# Designing a minibinder for a PAS domain-containing protein

The target is a PAS domain-containing protein from Pseudomonadota.

Target sequence: MIADSAVAAVVTNPRLPDNPIVACNDAFVALTGYAQDEVIGRNCRFLSGADTEGAAIDTIRGALKAQRPVLVELFNYRKDGTGFRNAVMIAPIFGADGALDWYLGSQVAVEDAGVPRRDEATALIATLTDRQRAVLTGMAEGQLNKQIAFDLGLTERTVKMHRAAMLRALGARTAADAIRLAIEAGL

Starting binder: SLREEYRKAIREMWDFLAEVGQELLEVRKNGEDPEEIKKVLYESSEKPIEYWKKLLELEKKIREEEQ

Computed backbone of the complex, before any changes:
């Protein structure tokens, strides 16, 4: 449950080395336990620690590199060392010339119920080649390898190769796991 | 559908953040005073509460309905 007070926010400046925080509000201080003068000039990764999900960190890094907005949940740490689930929304802010001027981050502590699997699934699906994604779509629609091969103009052997590569790219152990990721991503 | 409501709620929050971004662009035109940047964040800090509540509630409903 979200507190009734203001939502934590930061502004970072990607035009400076390592995209440092240049401003935060009082809600960010309350959320994290760090004073404003302790966070200005630092990259937000200082909130990460031993149990922070590497996949969520990679999702944020990929979105920032692509200059795209992102919504993720990850395990972060307050100054006193206590952990919390941090729901984070980051938006790039472009100037009139199209140049990236700022990132604006919004954060809330959430209960340990429901990681937003949708954003993770979408990020994993984005790593697939066009062929891998087409195979996954066919699998999610219930098609057999033979049917997928026919629709794509490929051999069954080639479909099996793309399927194996797709499972590796998704980190999926089974076809069922891959199909679940596709559904979560809205395929 | 719940997924359509969720996508709309995300867009509404992105639109709000874009509005905050316009204020930050004005601060940059006028010299990027750190106190003016902080003032923009302070003045925009309460509106996202309703956006986050809506997003998290919809996400929970989608999870429950699809299980």

Every structure and outcome here is predicted, and none rests on a binding measurement.

## Design 1

Q: Binder L25 contacts target I93, F94, G95 and D101, while binder L41 lies against target A9, V10, V11, A23 and C24. What follows from L to N at position 25 and L to Y at position 41?

A: The pair is computed to be unfavorable, and the binder cannot be placed reliably. Asparagine may sacrifice nonpolar contact, or tyrosine may crowd the target's strands.

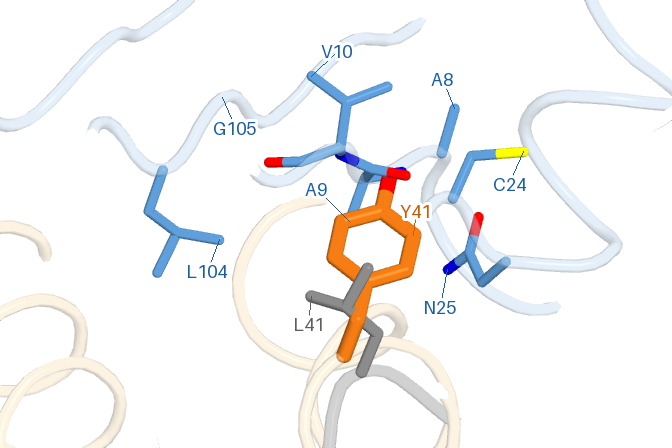
L to Y at position 41, overlaid on the earlier pose near target A9, V10 and C24, with the old side chain gray, the new orange and target residues blue. The close-ups each come from a single predicted structure, whose polar contacts are dashed; the text follows the consensus of the predictions, so the two can differ.

## Design 2

Q: The backbone of binder S45 hydrogen-bonds to that of target V7. How does S to A at position 45 fare?

A: The calculation disfavors it, and the binding position becomes uncertain. Alanine has the same backbone groups, so the contacts do not explain this.

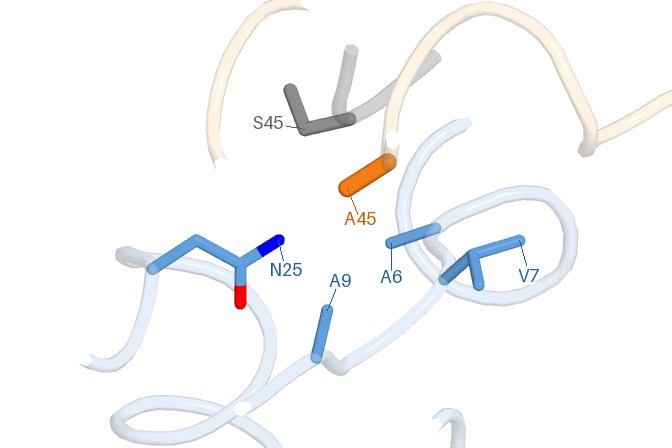
S to A at position 45, beside target A6, V7, A9 and N25.

## Design 3

Q: Binder R28 forms a salt bridge with target D101 and touches W102 and the like-charged R15. Binder Y42 grazes target D26. What about R to E at position 28 with Y to F at position 42?

A: This design is computed to be unfavorable, with no dependable placement. Glutamate would turn attraction to D101 into repulsion, a plausible cause, though neither substitution is isolated.

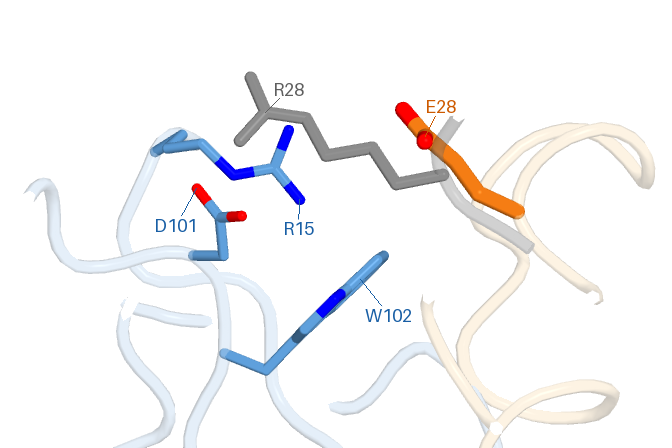
R to E at position 28, overlaid on the earlier pose near target R15, D101 and W102.

## Design 4

Q: Binder L17 rests on target M89, A91 and L104, and binder L25 on target I93, F94, G95 and D101. What do L to F at position 17 and L to V at position 25 do?

A: The calculation strongly favors them, and this becomes the running best. F17 touches target M89, L104 and S106, while V25 keeps only G95. The ring may cover the largely nonpolar sheet better, or the shorter valine may let the helix settle; the credit cannot be divided.

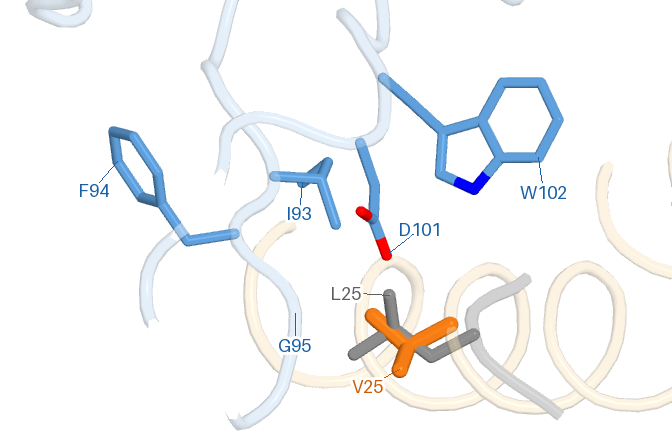
L to V at position 25, near target I93, F94, G95 and D101.

## Design 5

Q: Binder V20 meets target L104, and binder R28 meets target R15, D101 and W102. How do V to Q at position 20 and R to L at position 28 compare with the running best?

A: They are computed to be strongly unfavorable, leaving the complex ill defined. Glutamine brings a polar group to a nonpolar contact, and leucine cannot form the D101 salt bridge. Either could be responsible.

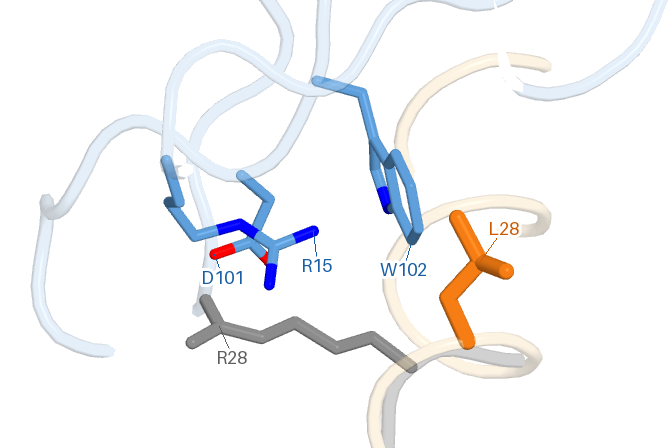
R to L at position 28, overlaid on the earlier pose near target R15, D101 and W102.

## Design 6

Q: Binder R7, in the first helix, has no lasting contact with the target. What is the effect of R to E at position 7?

A: The result is computed to be about neutral, so the running best stands. E7 also stays clear of the target, probably explaining why the charge reversal matters little.

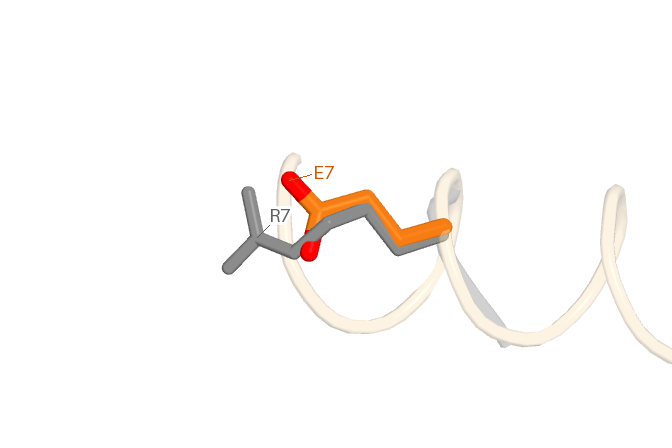
R to E at position 7, with no target residue close enough to draw.

## Design 7

Q: Binder L41 lies on target A9, V10, V11, A23 and C24, and binder S45 shares a backbone hydrogen bond with target V7. What comes of L to F at position 41 and S to I at position 45?

A: The combination is strongly disfavored by the calculation, and no trustworthy arrangement emerges. Both side chains grow and may hold the second helix off the target. Position 41 has now fared poorly with either aromatic residue, though never changed alone.

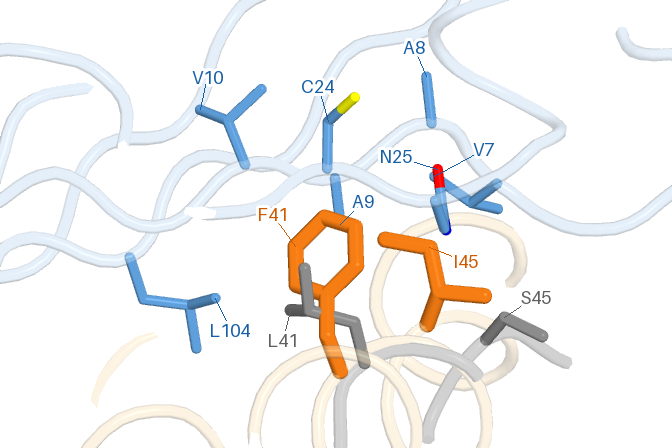
L to F at position 41 and S to I at position 45, overlaid on the earlier pose near target V7, A9, V10 and C24.

## Design 8

Q: Binder G21 brushes target I93, and binder P48 sits against target V7. How does the design respond to G to D at position 21 and P to A at position 48?

A: These substitutions are computed to be highly unfavorable, and the binder's location is unresolved. Aspartate may force a charge into a tight nonpolar space, although removing proline could also contribute.

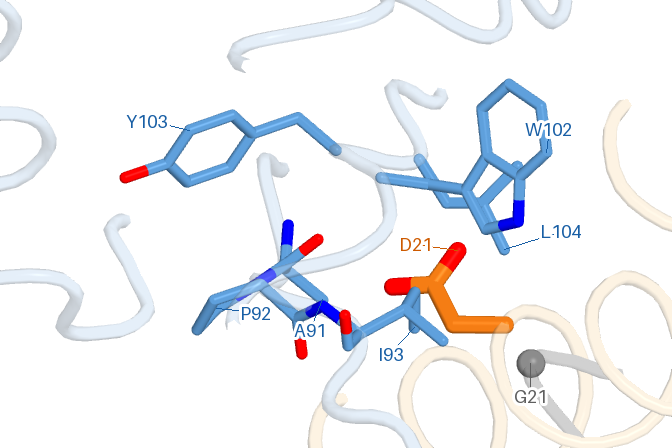
G to D at position 21, overlaid on the earlier pose near target A91, I93 and L104.

## Design 9

Q: Binder K53 touches target I2 and forms a salt bridge with D4. What happens with K to P at position 53?

A: It is disfavored by the calculation. P53 makes no persistent target contact. Binder S45 and P48 also lose their interactions with target V7, and binder I49 leaves target S5. Proline probably distorts the second helix, besides removing the charge pair.

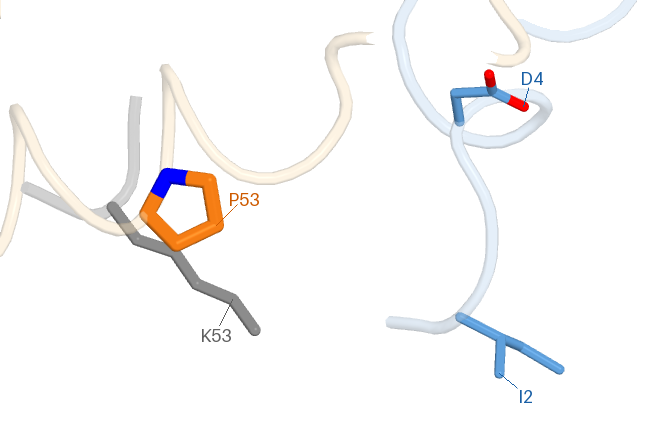
K to P at position 53, near target I2 and D4.

## Design 10

Q: In the running best, binder Y42 touches target N25 and hydrogen-bonds to D26, while binder L56 touches target I2 and V110. What results from Y to F at position 42 and L to I at position 56?

A: The calculation is essentially indifferent, and neither is kept. F42 moves to target V7 and A9, and I56 adds target M1. Binder K38 gains a salt bridge with target D26, and binder L41 a backbone hydrogen bond to target N25, while binder S45 loses its bond to V7. Gains and losses may cancel.

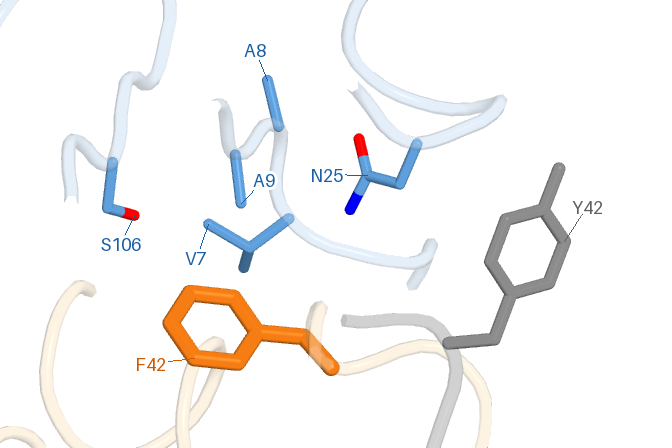
Y to F at position 42, with the old binder overlaid on the new pose, near target V7, A9 and N25.

## Design 11

Q: Binder W14 covers target P69 and M89, and binder E59 sits near the like-charged target E73. How do W to L at position 14 and E to K at position 59 fare?

A: Together they are computed to be favorable and give the new running best. L14 retains P69 and M89, and K59 forms a salt bridge with E73. Exchanging repulsion for attraction is a likely reason, but leucine may help too.

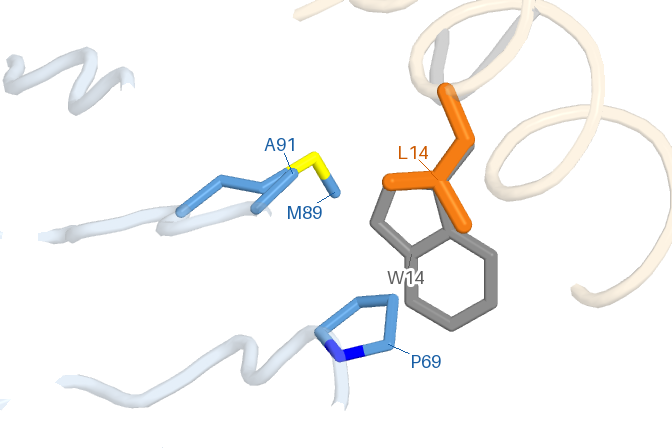
W to L at position 14, near target P69, M89 and A91.

## Design 12

Q: Binder L14 contacts target P69 and M89. Binder L24 contacts target V11 and W102, with a backbone hydrogen bond to the latter. What about L to Q at position 14 and L to Y at position 24?

A: The calculation heavily disfavors this pair and cannot settle on a binding mode. Glutamine may suit its nonpolar neighbors poorly, and tyrosine may be too large beside W102.

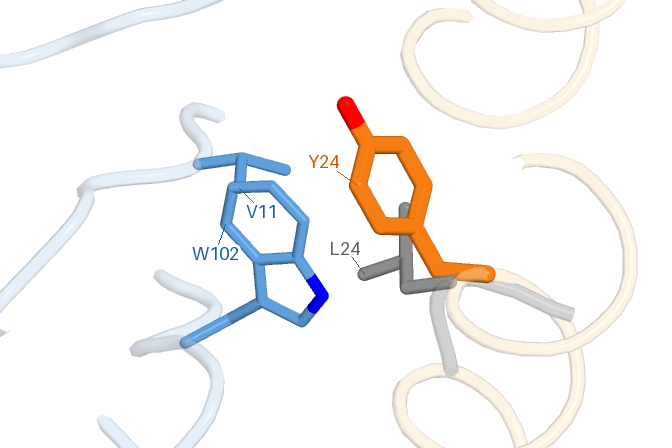
L to Y at position 24, overlaid on the earlier pose near target V11 and W102.

## Design 13

Q: Binder I37 nestles against target V11, A23 and W102. What does I to G at position 37 do?

A: This substitution is computed to be strongly unfavorable. The binder adopts a different pose, with G37 making no sustained target contact. Glycine removes the nonpolar side chain and tends to loosen helices, so an anchor is probably lost.

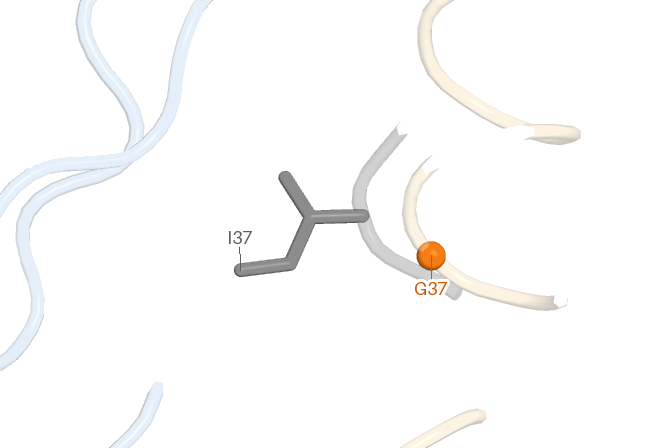
I to G at position 37, with the old binder overlaid on the new pose and no target residue close enough to draw.

## Design 14

Q: Binder P48, within the second helix, touches target V7. What is the outcome of P to N at position 48?

A: It is favored by the calculation and becomes the running best. N48 hydrogen-bonds to target S106, although binder L41 loses target V10 and A23, and binder S45 its bond to V7. The new polar contact, perhaps with a more regular helix, seems to outweigh those losses. Proline removal alone may not suffice, since alanine here fared poorly, albeit alongside another substitution.

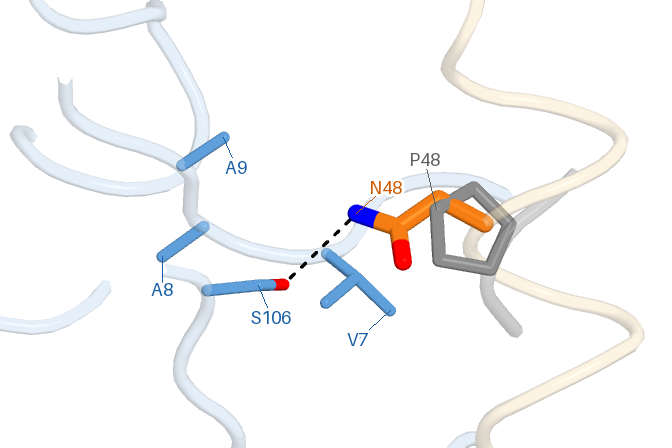
P to N at position 48, near target V7, A9 and S106.

## Design 15

Q: Binder G21 only skims target I93, and binder S45 now has no consistent target contact. What follows from G to A at position 21 and S to N at position 45?

A: The design is computed to be unfavorable and is not kept. A21 contacts I93, while N45 touches target A6 and hydrogen-bonds to the V7 backbone. Binder L41 regains target V10 and binder K53 pairs with target D4, but binder L24 loses its packing against target W102. That loss may outweigh the gains, perhaps because added bulk shifts the helices.

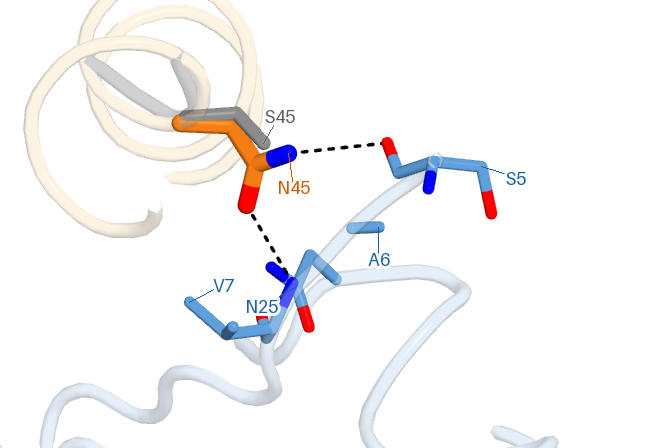
S to N at position 45, with the old binder overlaid on the new pose, near target A6, V7 and N25.

## What this target wants

Design 14 is the overall best, strongly favored over the start and with a confidently predicted interface. It carries the substitutions from designs 4, 11 and 14.

Final binder: SLREEYRKAIREMLDFFAEVGQELVEVRKNGEDPEEIKKVLYESSEKNIEYWKKLLELKKKIREEEQ

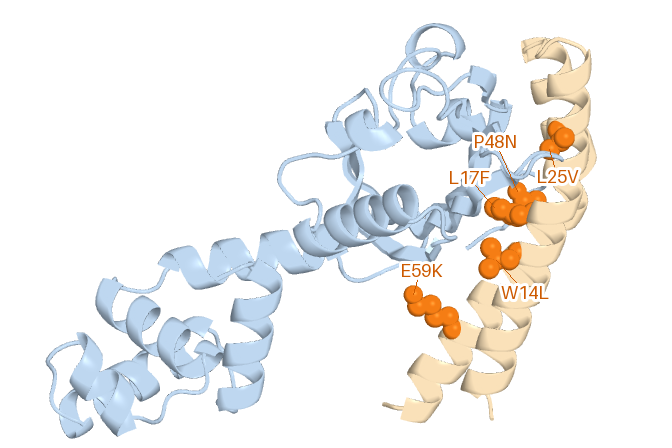
The final complex, with the target pale blue, the binder pale orange and side chains that differ from the start as orange spheres.

The predictions favor a nonpolar binder face across the target's sheet. Binder M13, L14, F17 and V20 cover the region around target M89 and L104. Binder L24, I37 and L41 supply aliphatic side chains around target V11. Binder W52, never varied, spans target V7, L71, M89 and V108 and hydrogen-bonds to S106.

They also favor matched polar partners: binder N48 for target S106, binder R28 for target D101, and binder K59 for target E73. Small residues appear to suit binder positions 21 and 45, with glycine and serine retained, and valine suffices at position 25.

The calculations argue against glycine at binder position 37, proline at 53 and alanine at 45. Less certainly, because these substitutions come in pairs, they discourage aromatics at 24 and 41, polar residues at 14, 20 and 25, and replacing arginine at 28.